# Variants of a minibinder against bacterial tRNA (guanine-N(7)-)-methyltransferase

The target was bacterial tRNA (guanine-N(7)-)-methyltransferase.

Target sequence: MARTKLQRITKANELPNVFSLKATDLNDALKSYFKSDLPFTVEIGCGHGDYSVELAKKFPQRNFIGIDIKGARIFSGAVKALNLNLINVAFIQARVEKLSEIFHKKSIEEIYIPFPDPHARRTSQKRRLISPFFLNIYKELLIDSGLLHFKTDNENLFHYAVKSISDSGCKIIRSTENLYEDNEVLNDSEIITSYERHYINEGRKIKYICFKFKLAQNNFKFELDI

Starting binder sequence: NEEEYRYLEALQDQKDQEKADLLYENYLVLMEYLELKAAGREEDEAEMAELAAEHRAISQQIYAVEKQLFEIGRRMDELDQ

This is the structural model for those sequences.
């Protein structure tokens, strides 16, 4: 069927790979879209979706979700994915504070937080996507062995992140203050966006942390006699 | 300094929307091109060439907006230090 000029005029918000908090059960809608019961991999603060799109290209057997509050950015990522005919990436316009209303517990296998806003002022530091408040949200959603990946070029944010992660019951698996010159940390799975390449070409050092939550303590002693 | 930062935030929002609109237009052009290509009719070759040229022209506009967004973000980072 020809759709040539019809949709030029109409609203652009009916993309098949964009999902809303208003869905009756968003988790089921996403599983239906991906045609998979596999856990999701989520990018927090995906912006224009470049990182999520590159992940989906590199790992075609995995399912990715980009989350951002800014609708124009979500739309940009979604359209880019459609132009590339990617079927393993989706986008959600949402506040990160609302993720526990979106995802079932233990439904996410990996989280990516690349280049989040630094919120440099002390009064705004709790808005940092690597803060203890947000880490607690991620903990509820990740599977027990789930990994988190954090990147920044901002030195103060990196030091904040190390402390926040350490204070939140996490184990740092790998970290570096200069990822692309650290042969012991850098691996072939790493994603480099064009924006990130600009920073590297300017001589900026990209800091990276891979971490996970420690397994839950058995503070709640339930011994089932079997 | 705070006033310039807020101005740049508004400009960033405007440019984000311009990029989204251009991407959508380019997606529609691409879909039209692919429909004609799938039909495989010789009478459609001129229209297909026009759609390809339009897609390239819009892609150049997207690139220009992306350069503007990069510079806006760079300036906002400088002001936030």

All structures and binding outcomes described here were predicted by computation, and none was measured.

## Helix 1 beside target Val79, Leu82 and Asn83

The first variant changed binder Tyr27 to Asn, removing a ring that rested against target Val79, Leu82 and Asn83. Predicted binding was far weaker, and the starting sequence remained the working design. The variant could not be placed reliably on the target. Asparagine is short and polar, so it probably covered the nonpolar valine and leucine poorly.

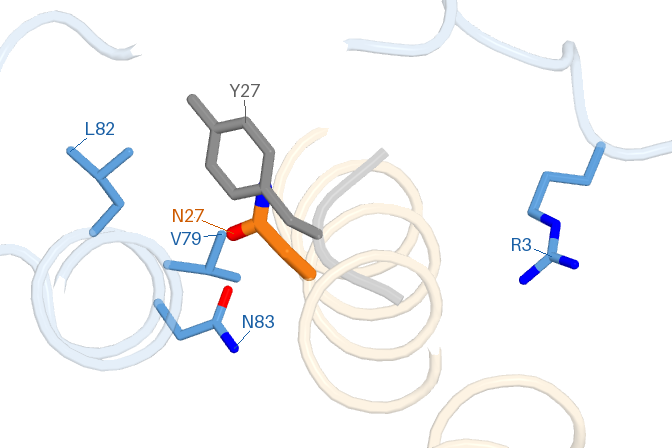
Binder Tyr27 to Asn near target Val79, Leu82 and Asn83, with the old side chain gray, the new one orange and target residues blue. Dashes in these pictures mark polar contacts in a single prediction; the text counts only contacts that most of the models share.

Binder Tyr27 to Leu put a branched aliphatic side chain at the same site. Predicted affinity increased, and this variant became the working design. Leu27 kept the packing against target Val79, Leu82 and Asn83, while binder Tyr24 gained contact with target Ile9. The patch appeared to favor hydrophobic bulk without requiring a ring or a hydroxyl.

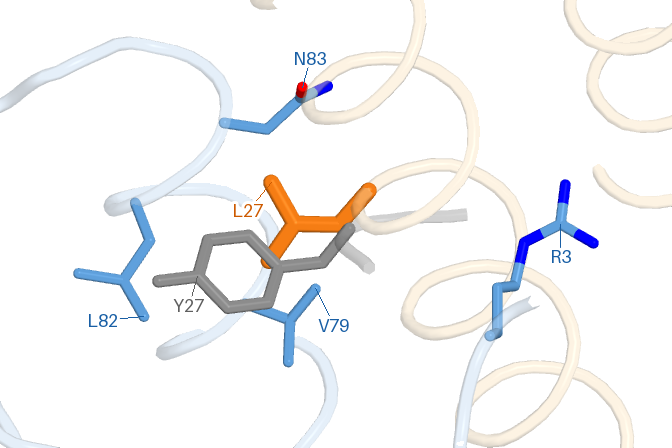
Binder Tyr27 to Leu near target Val79, Leu82 and Asn83.

## The center of helix 1 and nearby helix 2

The next variant combined binder Tyr24 to Ile with Leu69 to Tyr. Tyr24 had lain against target Ile9 and Phe75 and hydrogen-bonded to the backbone of Gln7 and Ile9, whereas Leu69, on helix 2, only grazed target His48. The pair was computed to be strongly unfavorable and was dropped. No dependable bound arrangement emerged. Isoleucine lacks tyrosine's reach and hydroxyl, which may have mattered, but the larger residue at position 69 could also have contributed.

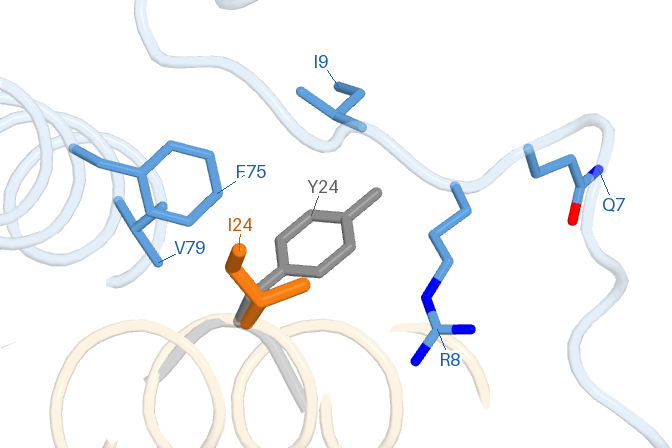
Binder Tyr24 to Ile, overlaid on the earlier design's pose, with target Gln7, Ile9, Phe75 and Val79.

Binder Leu69 to Gln, made alone, placed a polar amide at the edge of target His48. Predicted affinity decreased, so leucine stayed. Gln69 made similarly marginal contact, but hydrogen bonds were lost from binder Gln12 to target Arg73 and from binder Tyr24 to the backbone of target Ile9. The local contacts did not explain the result, and the effect may have been indirect.

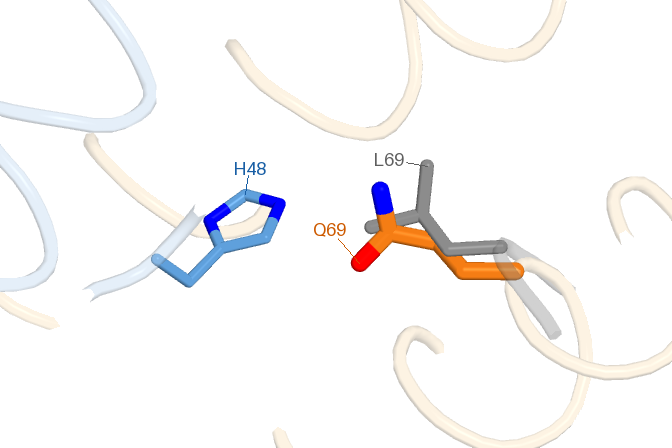
Binder Leu69 to Gln beside target His48.

Binder Asp16 to Thr was paired with Ala20 to Tyr. Asp16 had packed against target His48 and Arg73, forming a hydrogen bond with the former and a salt bridge with the latter. Ala20 lightly contacted target Ala72, Phe75 and Ser76. This variant was predicted to bind much more weakly and was set aside. Its placement on the target was uncertain. Threonine cannot form the salt bridge, and tyrosine may have crowded the target helix, but the two effects could not be separated.

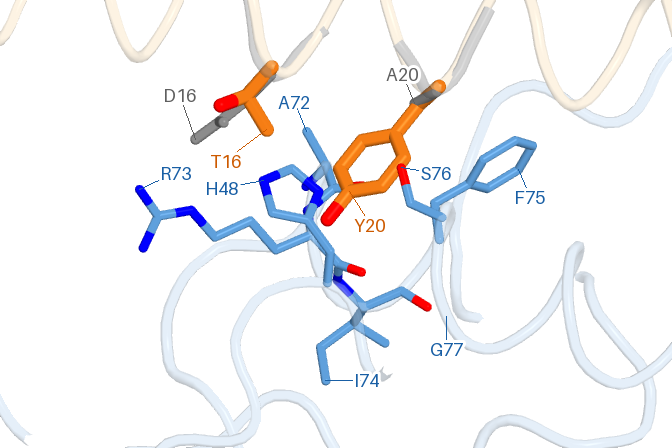
Binder Asp16 to Thr and Ala20 to Tyr, overlaid on the earlier design's pose, with target His48, Ala72, Arg73, Phe75 and Ser76.

## The flanks of the interface

Binder Asn26 to Gln and Lys67 to Gln altered one residue on each helix, neither in persistent contact with the target. Predicted binding was stronger, and both edits entered the working design. Gln26 brushed target Asn83, and Gln67 hydrogen-bonded to target His198. That bond offered a plausible reason for the gain, although neither edit was tested alone.

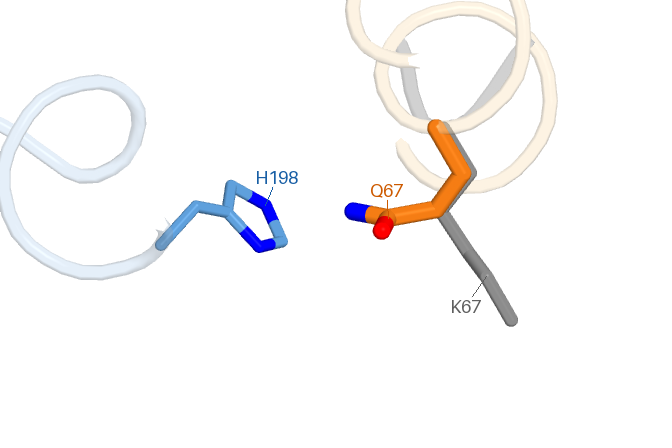
Binder Lys67 to Gln beside target His198.

Binder Lys19 to Tyr came together with Asp77 to Glu. Lys19 had leaned on target His48 and formed a salt bridge with Asp50, while Asp77, near the end of helix 2, skimmed target Pro118 and Tyr199. Predicted affinity increased, and both edits were carried forward. Tyr19 gave up the salt bridge but packed against target His48, Ser76 and Lys80 and hydrogen-bonded to Lys80. Glu77 rested on target Pro118, close to the like charge of Asp153. The broader packing may have outweighed that repulsion and the loss of other contacts: binder Ala20 with target Ser76, binder Tyr24 with the target Ile9 backbone, and binder Leu28 with target Arg3. Each edit's share was unresolved.

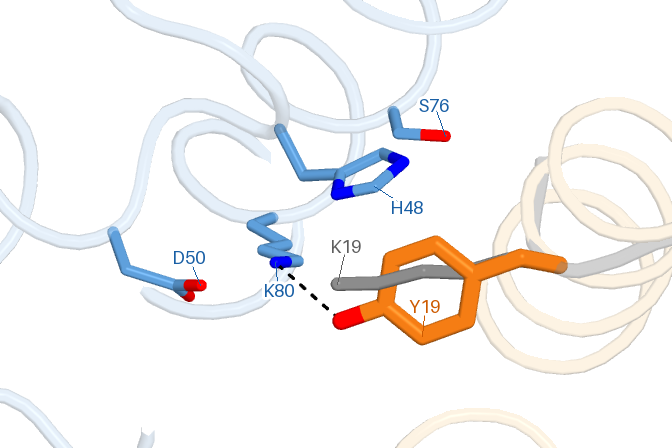
Binder Lys19 to Tyr among target His48, Asp50, Ser76 and Lys80.

## Around target His48, Arg73 and Ser76

Binder Tyr19 to His and Ala20 to Ile changed the ring spanning target His48, Ser76 and Lys80 and the methyl group against target Phe75. The combination was computed to be highly unfavorable and was not kept. His19 still touched His48 and hydrogen-bonded to Ser76 but lost Lys80, and Ile20 met target Ala72 instead of Phe75. Binder Glu66 and Glu77 gained salt bridges to target Lys80 and Arg204, respectively, while binder Asp16 and Glu77 lost packing and Asp80 lost a hydrogen bond. Such scattered changes suggested that the binder had shifted. Both variants that enlarged Ala20 fared badly, consistent with limited room there, though each carried another edit.

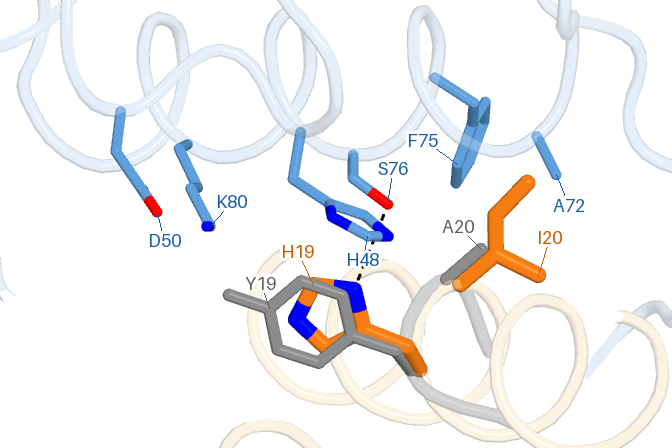
Binder Tyr19 to His and Ala20 to Ile with target His48, Ala72, Phe75, Ser76 and Lys80.

Binder Asp16 to Gly removed the side chain that linked target His48 and Arg73. Predicted affinity decreased sharply, and aspartate was retained. Gly16 made only glancing contact with target His48 and Ser76, and binder Gln12 lost its hydrogen bond to Arg73. The missing carboxylate was the likely cause, perhaps compounded by glycine's tendency to destabilize helices.

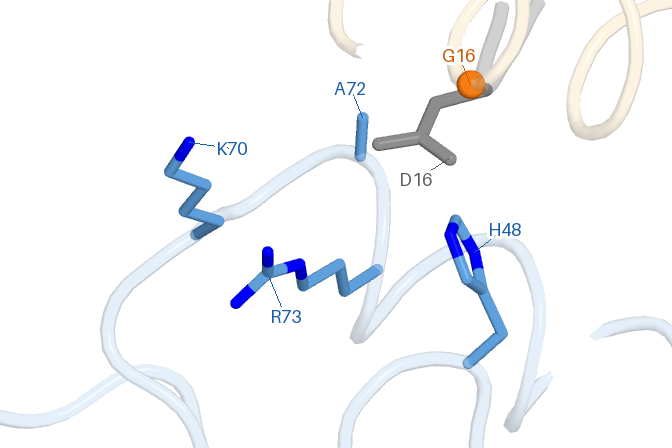
Binder Asp16 to Gly near target His48, Lys70, Ala72 and Arg73.

Binder Asp16 to Leu replaced the same acid with a nonpolar side chain of similar shape. Predicted binding was again far weaker, leaving the working design unchanged. Leu16 lay against target His48 without the hydrogen bond or salt bridge, and binder Gln12 again lost its bond to target Arg73. Because leucine suits helices and supplies bulk, the result pointed to charge and hydrogen bonding as the main needs here.

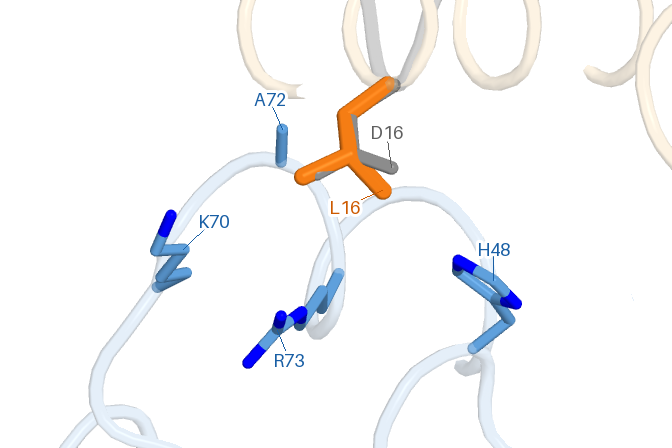
Binder Asp16 to Leu near target His48, Lys70, Ala72 and Arg73.

## Helix 1 between target Asn83 and the target's N terminus

Binder Leu30 to Lys exchanged a nonpolar residue resting on target Asn83 for a long, charged one. The variant was predicted to bind more tightly and became the working design. Lys30 hydrogen-bonded to both the side chain and the backbone of Asn83, and binder Tyr24 gained packing against target Val79. An amino group can donate hydrogen bonds to carbonyl oxygens, which probably suited this polar site better than leucine did.

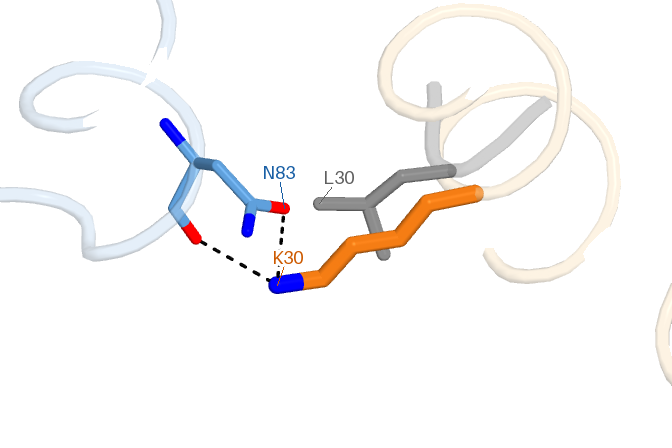
Binder Leu30 to Lys beside target Asn83.

Binder Tyr24 to Phe removed the hydroxyl from a residue that contacted target Ile9, Phe75 and Val79 and hydrogen-bonded to the Ile9 backbone. Predicted affinity was essentially unchanged, and tyrosine stayed. Phe24 sat against target Leu6, Phe75 and Val79 without that bond, and binder Asp80 lost a salt bridge to target Arg121. The ring therefore seemed to matter more than its hydroxyl.

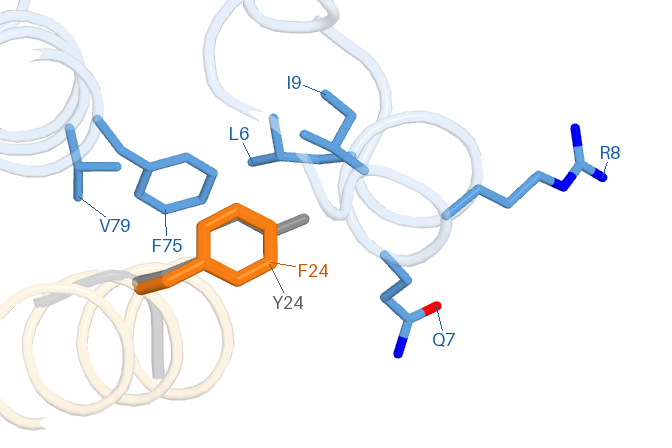
Binder Tyr24 to Phe among target Leu6, Ile9, Phe75 and Val79.

Binder Leu27 to Phe was combined with Glu32 to Met. Leu27 had covered target Val79, Leu82 and Asn83, while Glu32 scarcely reached target Ala2. The pair was computed to be roughly neutral, and neither edit was adopted. Phe27 covered the same patch, and Met32 made no lasting contact. Unless the edits offset each other, either hydrophobic residue appeared adequate at position 27.

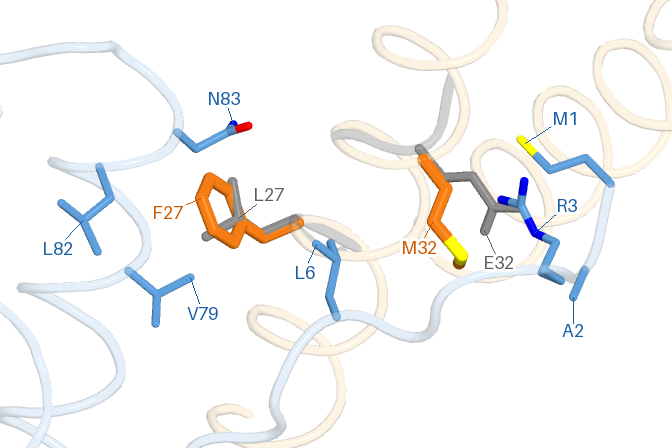
Binder Leu27 to Phe and Glu32 to Met with target Ala2, Val79, Leu82 and Asn83.

## Charged residues at the periphery

Binder Gln12 to Glu accompanied Glu77 to Asp. Gln12 had hydrogen-bonded to target Arg73, and Glu77 had touched target Pro118 and hydrogen-bonded to Asn154, near Asp153. Predicted binding was about the same, so the working design stood. Glu12 formed salt bridges with target Lys70 and Arg73, whereas the shorter Asp77 only grazed target Pro118 and Tyr199. A gain may have canceled a loss, or both edits may have mattered little.

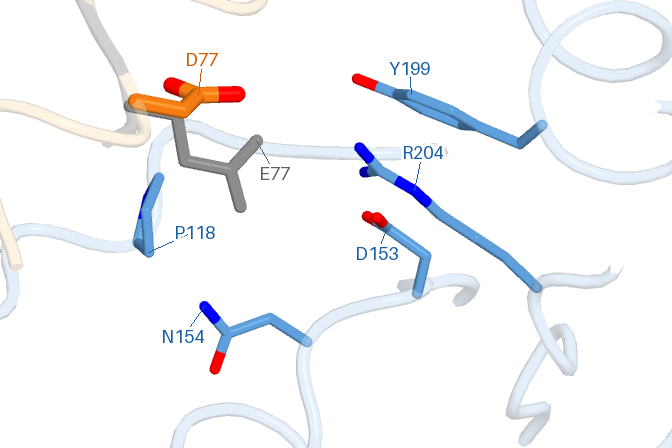
Binder Glu77 to Asp near target Pro118, Asp153, Asn154 and Tyr199.

Binder Glu32 to Arg reversed the charge of a residue in faint contact with target Ala2. Predicted affinity hardly moved, and the edit was not kept. Arg32 lay near the like charge of target Arg3, and binder Glu77 lost its packing against target Pro118. Position 32 was probably too peripheral for its charge to matter much.

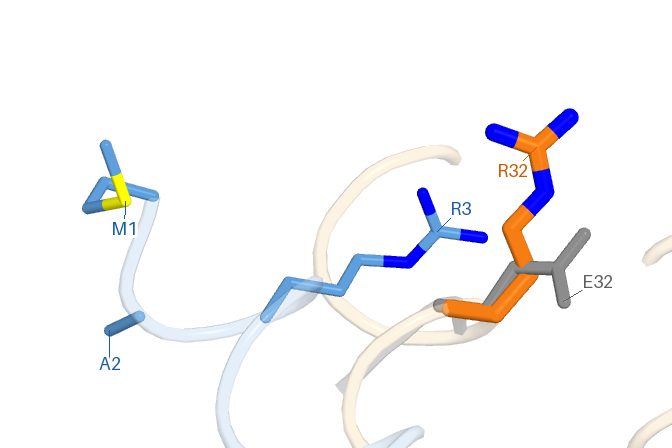
Binder Glu32 to Arg near target Met1, Ala2 and Arg3.

## The interface as a whole

The best design overall carried Lys19 to Tyr, Asn26 to Gln, Tyr27 to Leu, Leu30 to Lys, Lys67 to Gln and Asp77 to Glu. It was predicted to bind far more tightly than the starting design, and its interface was modelled with confidence.

Final binder sequence: NEEEYRYLEALQDQKDQEYADLLYEQLLVKMEYLELKAAGREEDEAEMAELAAEHRAISQQIYAVEQQLFEIGRRMEELDQ

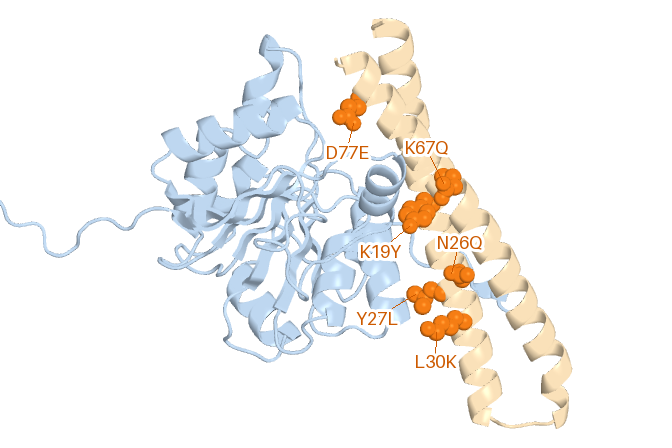
The final complex, with the target pale blue, the binder pale orange and side chains that differ from the start as orange spheres.

The predictions favored a helix 1 that matched the target's polar and nonpolar patches. The clearest preferences were aspartate at binder position 16, linking target His48 and Arg73, and a hydrophobic residue such as leucine at 27, over target Val79 and Leu82. A long hydrogen-bond donor at 30 suited target Asn83, and either tyrosine or phenylalanine at 24 served against target Phe75. Tyrosine at 19 and a small residue at 20 were supported only by paired edits, as were the glutamines at 26 and 67. On helix 2, binder Phe70 lay against target Tyr195, His198 and Tyr199, and binder Arg74 paired with target Glu202, though neither was varied.

The predictions disfavored removing the acid at binder position 16, placing a short polar residue at 27 and replacing Leu69 with glutamine. Less certainly, they also argued against enlarging Ala20 or giving up the ring at 24.